# A nanobody against bacterial ImpA, swap by swap

The starting design is a 112-residue nanobody (VHH) that sits against loops and a short stretch of strand on the bacterial protein ImpA. It uses both its complementarity-determining regions (CDRs) and its framework. Every structure and effect on binding described here comes from a prediction model, not from a laboratory test.

Target: MNPPFDIPAVDTKPVSNMYSDKVPAGFPSPAADYAERPLDLNDYCIKKPAATFFVRAQGDSMRGVGIYDNDLLVVDRSLSAAHRRIVIAVVDGEFTVKRLDLSDPDRPVLRAENPEYQDIHLKDGNELQIFGVVRNVIHSTLDV

Starting design: EVQLVESGGGLVQAGGSLRLSCVASGIPIEDLDLAWYRQPPGNERDWVATIDSVETDYADSVKGRFTVSRDNAKNTLYLQMNSLEPEDTATYYCWDPDRRIWGQGTLVTVSS

Co-folded model of the target and the binder:
């Protein structure tokens, strides 16, 4: 084994900068401060690399929370599937993206965030597995 | 083995405040994801709040009035309840969703 070709994870690549001030989406306003600090988007999105996965969203069932068809989802399997989190669930062997409703933790419901879609009410005999929690959504604006 | 023990319940007049405690044993509290639930007399359990490594989240009915916090040195989760209303009367439970463990509960009674 030859370790000299190992690449350090951090020190060889510059990171992009994030400005300290917010940019208004509505009316323009003068920037109050040009201060900036480094931002590495991998550090922002990937908290536990061994537990982090990327999947594409399919369909429109989550449009109400800003998840669109073909968006890139950052999924973290180390996070607990808490009430109201957006999760990747496996129901009877099929993957789906839903909001987890644990108002009653004995009767979980997988909520769609689109009124044209039905929620999934789990019954005895259904197999539910939570694959992971959706931490971030990356939506491309260049193809819209 | 993880155990959760709630305390701090009692009788309080409307508009008053209480702080509930949930003491964890068996694992550091910073490594636990925990929730507060409550069960009003004669009703089903309601979700109140969740705290984990990412965020704290609250039911709409308590947002702005209730605050969850942790004291890692005491291995304790707190629920600070302000501006209490009679509708907040319930037995309050600490819940570990990963281990499916409930505490024993602590009764809060809010008189009008």
């Amino acid at each position: 084994m030859n370790p000299p070709f190992d690449i350090p994870a951090v020190d060889t690549k510059p990171v992009s900068n994030m400005y300290s001030d917010k940019v208004p989406a509505g009316f323009p306003s003068p920037a109050a401060d040009y201060a900036e600090r480094p931002l590495d988007l991998n550090d922002y999105c990937i908290k536990k690399p061994a537990a982090t996965f990327f999947v594409r969203a399919q369909g429109d069932s989550m449009r109400g929370v800003g998840i669109y068809d073909n968006d890139l989802l950052v999924v973290d399997r180390s996070l607990s599937a808490a009430h109201r989190r957006i999760v990747i669930a496996v129901v009877d062997g099929e993957f789906t993206v839903k909001r987890l409703d644990l108002s009653d933790p004995d009767r979980p419901v997988l909520r769609a965030e689109n009124p044209e879609y039905q929620d999934i009410h789990l019954k005895d005999g259904n197999e539910l597995q939570i694959f992971g929690v959706v931490r971030n959504v990356i939506h491309s604006t260049l193809d819209v | 083995e993880v155990q959760l023990v709630e305390s701090g319940g009692g009788l309080v007049q409307a508009g008053g405040s209480l702080r509930l405690s949930c003491v964890a044993s068996g694992i550091p509290i910073e490594d636990l994801d925990l929730a507060w639930y409550r069960q009003p007399p004669g009703n089903e359990r309601d979700w109140v709040a969740t705290i984990d490594s990412v965020e704290t989240d609250y039911a709409d009915s308590v947002k702005g009035r209730f605050t969850v916090s942790r004291d890692n040195a005491k291995n304790t989760l707190y629920l600070q309840m302000n501006s209490l209303e009679p509708e907040d009367t319930a037995t309050y439970y600490c819940w570990d969703p990963d281990r499916r463990i409930w505490g024993q509960g602590t009764l809060v009674t809010v008189s009008s």

Numbering is sequential along each chain and follows no antibody scheme.

The binder's Asp33 and Asp98 hydrogen-bond to target Ser80. In CDR2, Asp52 forms a salt bridge with target Arg85, Asp57 does the same with target Arg84, and Val54 rests on target Leu79. Framework Trp47 lies against target His83 and Arg84.

Further along the interface, binder Tyr37, Trp95 and Trp102 gather around target Pro105, with Tyr37 also hydrogen-bonding to the backbone of target Leu102. Binder Arg45 pairs with target Asp104 and Asp106. Like charges also meet: binder Glu44 lies near target Asp104, and binder Lys63 near target Arg84.

Every swap below is in the binder, and each round is compared with the working design, the best one so far.

## Around target Ser80 and Arg84

In round 1, the p.Asp33Arg variant looks, in prediction, like a far worse binder than the starting design. Asp33 in CDR1 sits snugly against target Ser80 and hydrogen-bonds to it, whereas the arginine variant cannot be placed reliably. A long, positive side chain probably fits poorly where a short hydrogen-bond acceptor sits. Asp33 stays.

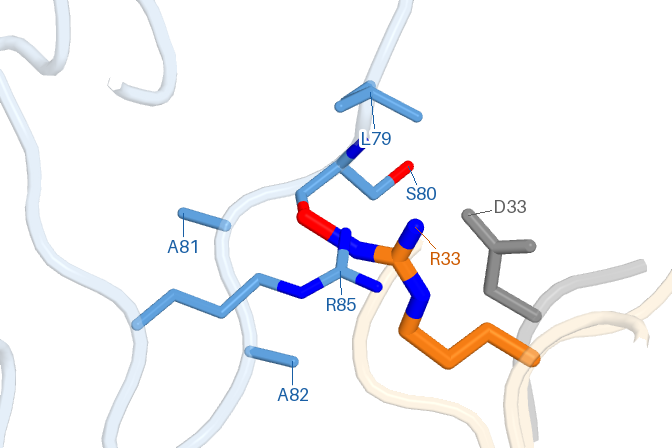
The p.Asp33Arg swap near target Ser80, Ala82 and Arg85, with the old side chain in gray, the new one in orange and target residues in blue. In every panel, a dashed line is a polar contact in that particular model; the text counts only contacts that most of the models share.

In round 2, the predicted outcome of p.Asp57Leu for engagement of the target is a loss. Leucine is close to aspartate in size but cannot keep this CDR2 salt bridge to target Arg84, and no dependable pose emerges. The missing charge is the likely cause, and the swap is dropped.

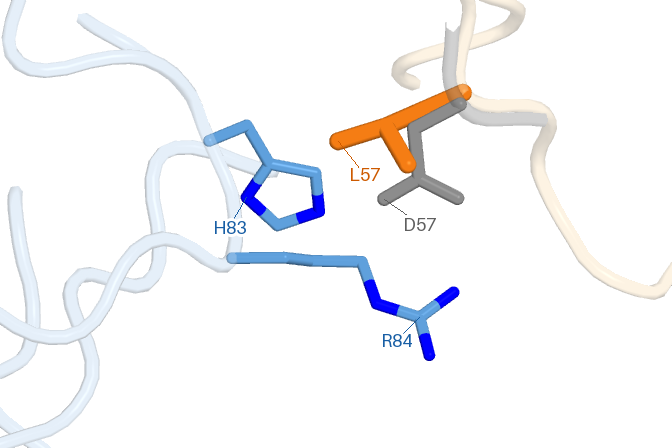
The p.Asp57Leu swap beside target His83 and Arg84.

Round 3 brings p.Tyr58Trp, and the binder is now expected to bind the target more readily. Tyr58 in CDR2 hydrogen-bonds to target Arg84 through its backbone, while Trp58 only grazes that residue in this model. These contacts do not explain the gain. Trp58 enters the working design, and later models show the backbone bond again.

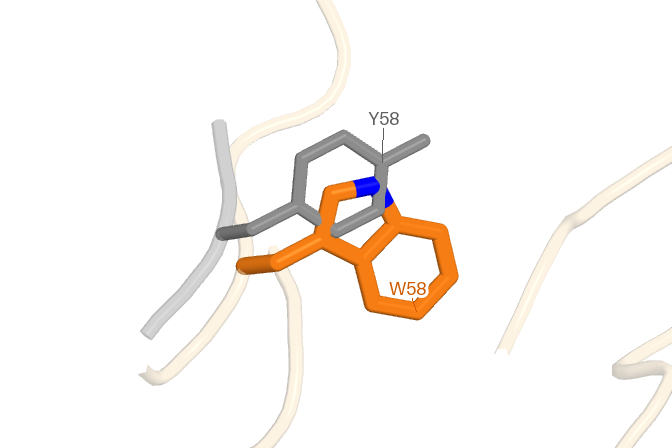
The p.Tyr58Trp swap, with no target residue close enough to draw.

In round 4, the p.Trp58Gln variant is computed to perform far worse against the target than the working design. Light contact with target Arg84 gives way to an uncertain placement of the binder. Since tyrosine and tryptophan both support a pose, an aromatic ring may help hold this part of CDR2 in shape. Trp58 is kept.

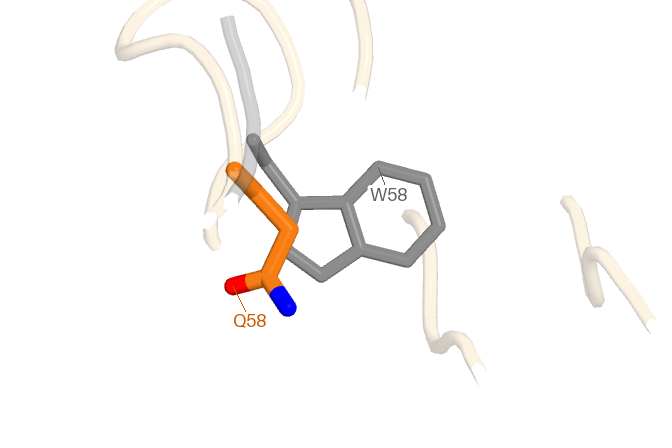
The p.Trp58Gln swap, with no target residue within drawing range.

Round 5 tries p.Asp98Phe, and all told, the variant is predicted to bind far more weakly. Asp98 in CDR3 hydrogen-bonds to target Ser80, and with phenylalanine the model finds no convincing pose. A bulky ring with no polar group seems a poor partner for the serine, so Asp98 remains.

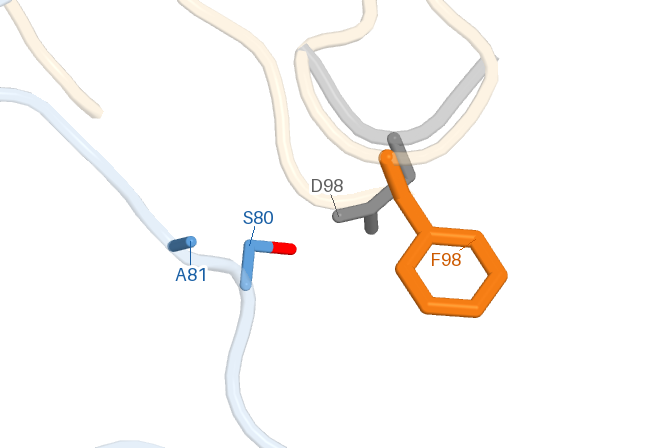
The p.Asp98Phe swap near target Ser80 and Ala81.

In round 6, the modelled p.Asp57Pro variant looks like a far worse binder than the working design and is set aside. The carboxylate that pairs with target Arg84 is gone, and the pose is unresolved. Proline also restricts the backbone and removes its amide hydrogen, which may explain why it costs more than leucine.

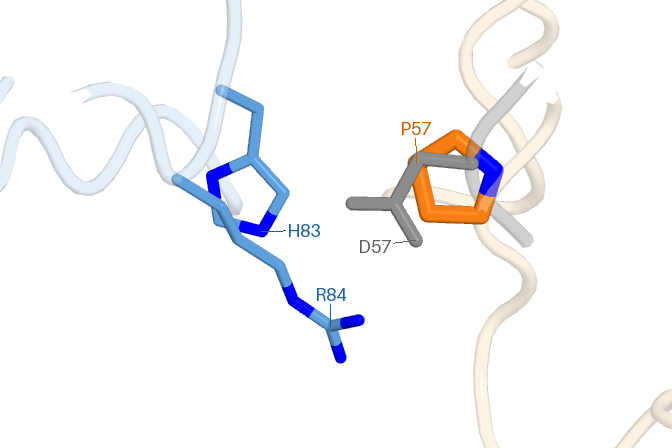
The p.Asp57Pro swap beside target His83 and Arg84.

## CDR2, its surroundings and the target's arginines

In round 7, the computed outcome of p.Ile29Val/p.Glu55Gly is an improvement in binding. Neither position 29 in CDR1 nor position 55 in CDR2 holds a consistent contact with the target, before or after, so contacts offer no explanation. Glycine might ease the CDR2 turn, or valine might settle CDR1, but neither can be credited alone. Both swaps are carried forward.

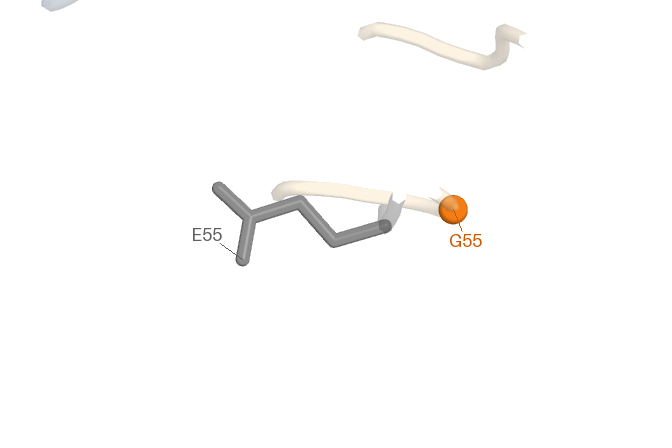
The p.Glu55Gly swap, with no target residue near enough to show.

Round 8 introduces p.Asp52Arg, and the binder is now predicted to bind far less readily. Asp52 forms a salt bridge with target Arg85, while the variant has no trustworthy pose. The swap would set one positive charge against another, making repulsion and crowding plausible causes. Asp52 stays.

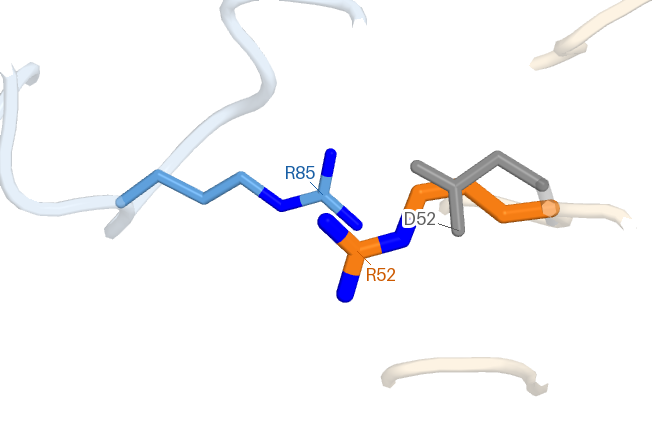
The p.Asp52Arg variant laid onto the earlier design's pose, with target Arg85.

In round 9, p.Thr50Ser/p.Val54Ile is expected to perform worse against the target than the working design. Binder Thr50 rests against target Ala82, whereas serine, a methyl group smaller, only brushes target Ala82 and His83. Binder Ile54 keeps valine's contact with target Leu79. Looser packing at 50 could be responsible, but so could extra bulk at 54. Neither CDR2 swap is kept.

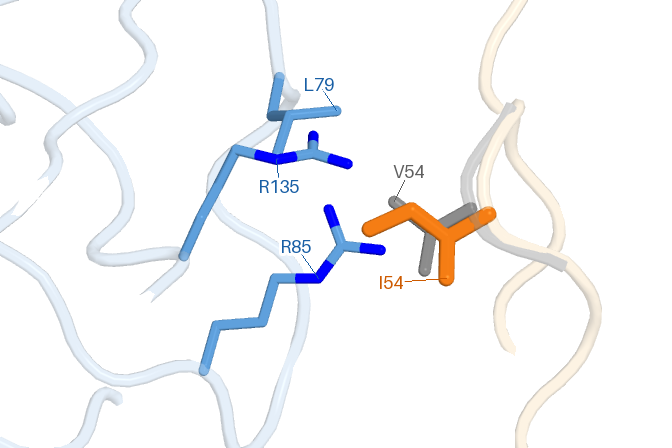
The p.Val54Ile swap among target Leu79, Arg85 and Arg135.

Round 10 tries p.Val54Phe, and overall the variant binds far more weakly in the model. The ring retains contact with target Leu79 and reaches target Arg85 and Arg135, but binder Thr50 loses its hold on target Ala82. The larger side chain may push CDR2 out of its seat: touching more of the target need not mean fitting it better. Val54 remains.

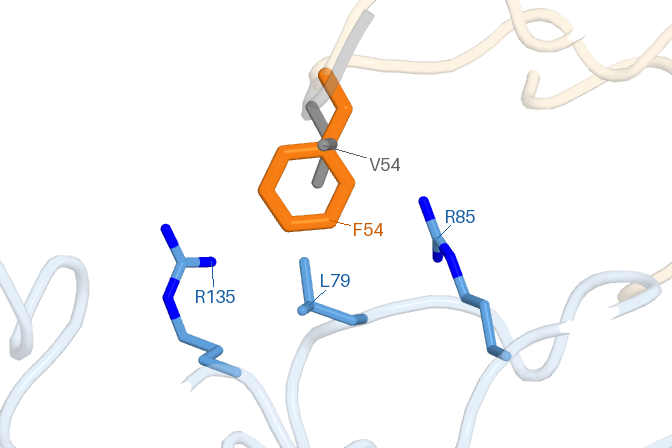
The p.Val54Phe swap among target Leu79, Arg85 and Arg135.

In round 11, the p.Asp57Met variant looks, by prediction, like a worse binder than the working design. Methionine lies against target Arg84 in place of the salt bridge. Binder Thr50 also parts from target Ala82, and binder Trp58 loses its backbone hydrogen bond to target Arg84. Nonpolar contact apparently cannot replace charge pairing here, and Asp57 is retained.

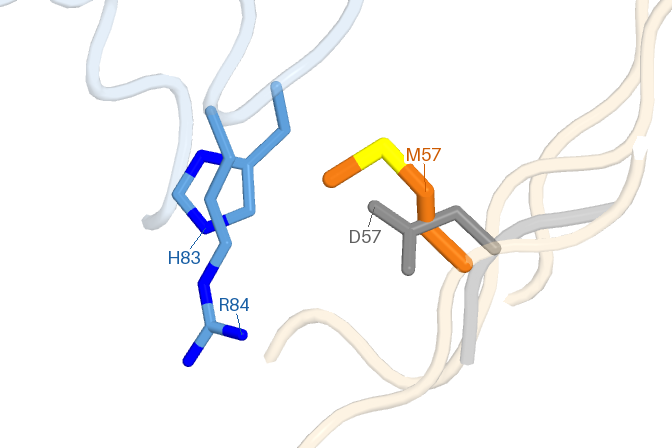
The p.Asp57Met swap beside target His83 and Arg84.

In round 12, the predicted outcome of p.Asp52Asn for engagement of the target is a large loss. The salt bridge to target Arg85 is no longer possible, and the model cannot settle on a pose. Asparagine has nearly the shape of aspartate without its charge, so this round and round 8 together suggest that the negative charge itself matters. The working design keeps Asp52.

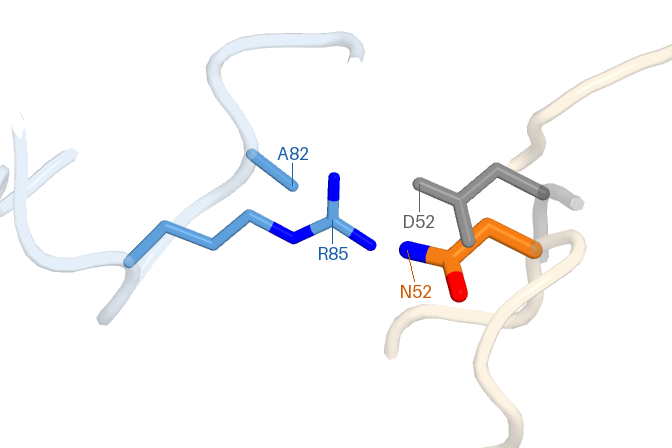
The p.Asp52Asn swap near target Ala82 and Arg85.

## CDR3 and the target's loops

Round 13 brings p.Pro97Ala, and the binder is expected to bind about as before. Pro97 in CDR3 only skims target Ser80, and alanine makes no lasting contact. Proline stays, though neither its ring nor that light touch seems to contribute much.

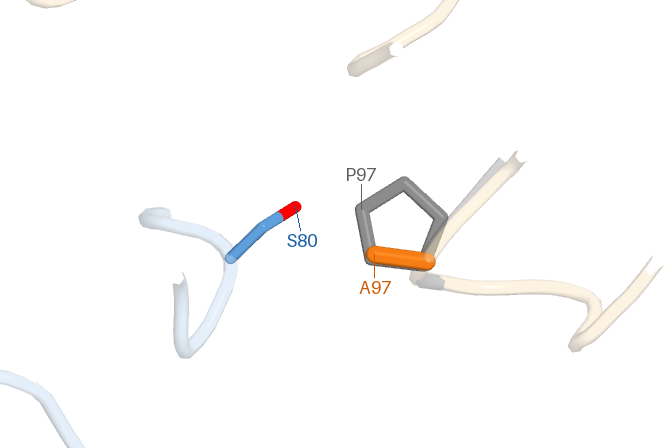
The p.Pro97Ala swap near target Ser80.

In round 14, the p.Pro97Ile variant is computed to perform better against the target than the working design. Where proline hardly reaches target Ser80, isoleucine nestles against both Ser80 and Ala82. Its branched, nonpolar side chain probably fills space that proline and alanine leave open, so a neutral swap need not mean a position has nothing to offer. Ile97 joins the working design.

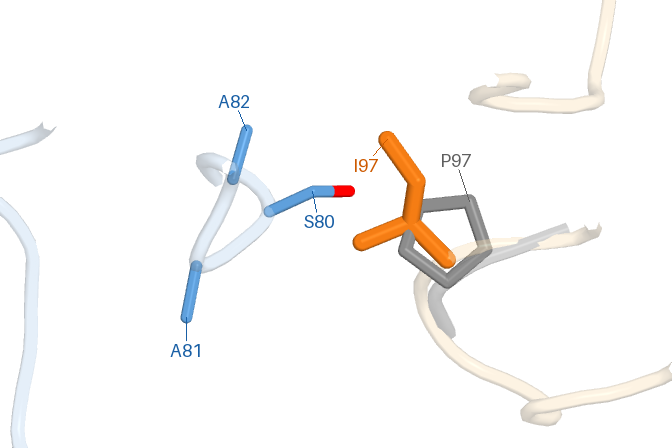
The p.Pro97Ile swap beside target Ser80, Ala81 and Ala82.

Round 15 tries p.Val54Asp/p.Asp98His, and all told, the variant is predicted to bind more weakly. Binder Asp54 still touches target Leu79 and adds a salt bridge to target Arg135. Binder His98 keeps a hydrogen bond to target Ser80 and also presses against it, but neighbouring Ile97 loses contact with target Ala82. That loss, or the cost of stripping water from a charge beside leucine, may outweigh the new contacts. The swaps cannot be judged separately, and both are dropped.

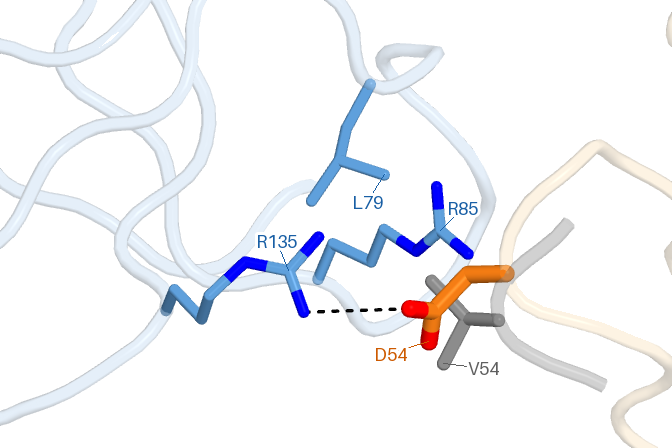
The p.Val54Asp swap among target Leu79, Arg85 and Arg135.

In round 16, the modelled p.Ile97Ala/p.Arg100Ala variant looks like a worse binder than the working design. Ile97 lies against target Ser80 and Ala82, and Arg100, also in CDR3, hydrogen-bonds to the backbone of target Pro105. Neither alanine keeps a stable contact, although binder Val54 gains one with target Arg85. Rounds 13 and 14 suggest that losing isoleucine accounts for at least part of the decline, leaving the arginine's share unknown. Ile97 and Arg100 stay.

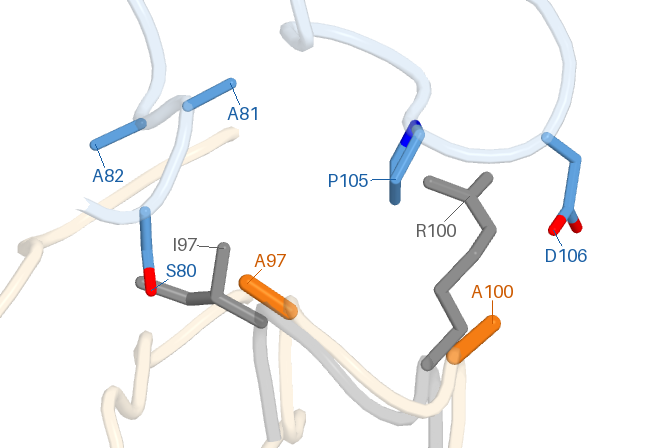
The p.Ile97Ala/p.Arg100Ala swaps with target Ser80, Ala82, Pro105 and Asp106.

## Opposite target Arg84

In round 17, the predicted outcome of p.Asp57Glu for engagement of the target is essentially no change. Glutamate is a methylene group longer than aspartate but preserves the salt bridge to target Arg84. Set beside leucine, proline and methionine, it suggests that charge matters more here than exact length. The working design keeps Asp57.

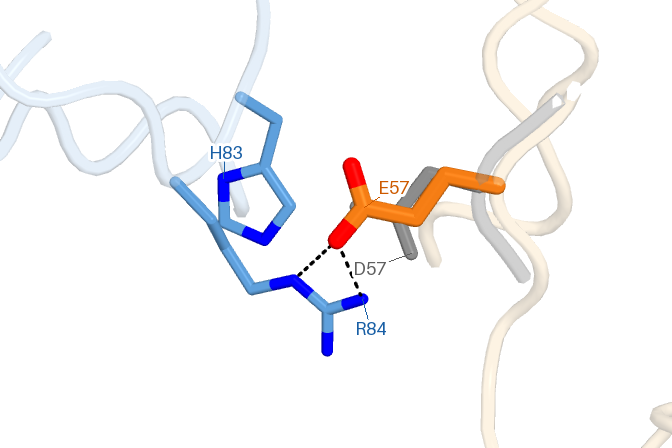
The p.Asp57Glu swap beside target His83 and Arg84.

## The whole interface

The best design overall comes from round 14 and carries p.Ile29Val/p.Glu55Gly/p.Tyr58Trp/p.Pro97Ile. It is predicted to bind far better than the starting design, and its interface is modelled with confidence.

Final design: EVQLVESGGGLVQAGGSLRLSCVASGIPVEDLDLAWYRQPPGNERDWVATIDSVGTDWADSVKGRFTVSRDNAKNTLYLQMNSLEPEDTATYYCWDIDRRIWGQGTLVTVSS

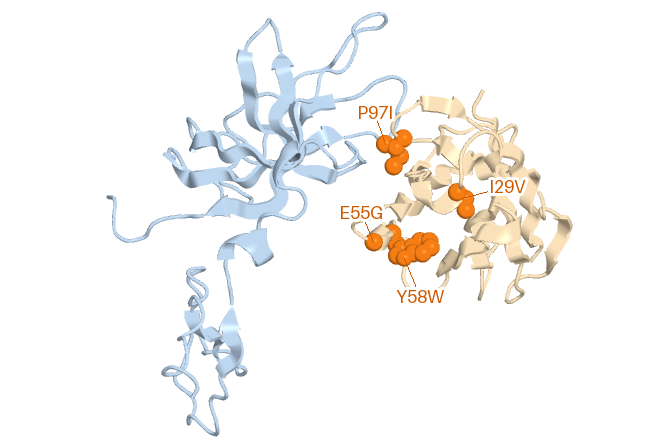
The whole final complex, with the target in pale blue, the binder in pale orange and side chains that differ from the start as orange spheres.

The predictions favor a binder that meets the target's arginines with acids: aspartate at binder position 52 for target Arg85, and aspartate or glutamate at 57 for target Arg84. Around target Ser80, they favor the short hydrogen-bonding side chains of binder Asp33 and Asp98, with Ile97 reaching across to target Ala82. Compact Val54 suits target Leu79, and tryptophan fares best of the residues tried at binder position 58. Binder Val29 and Gly55 are favored as a pair, for reasons the contacts do not reveal.

Binder Tyr37, Trp95 and Trp102 surround target Pro105 in both the starting and final models, and Trp47 covers target His83 and Arg84, though no round tests these aromatics. Binder Thr50 and Arg100 change only in paired swaps, so the case for keeping them is tentative.

The predictions argue against neutralizing binder positions 52 or 57, reversing the charge at 33 or 52, putting proline at 57 or glutamine at 58, and placing phenylalanine at 54 or 98. They favor added contact where it leaves the existing charge pairs and close packing intact.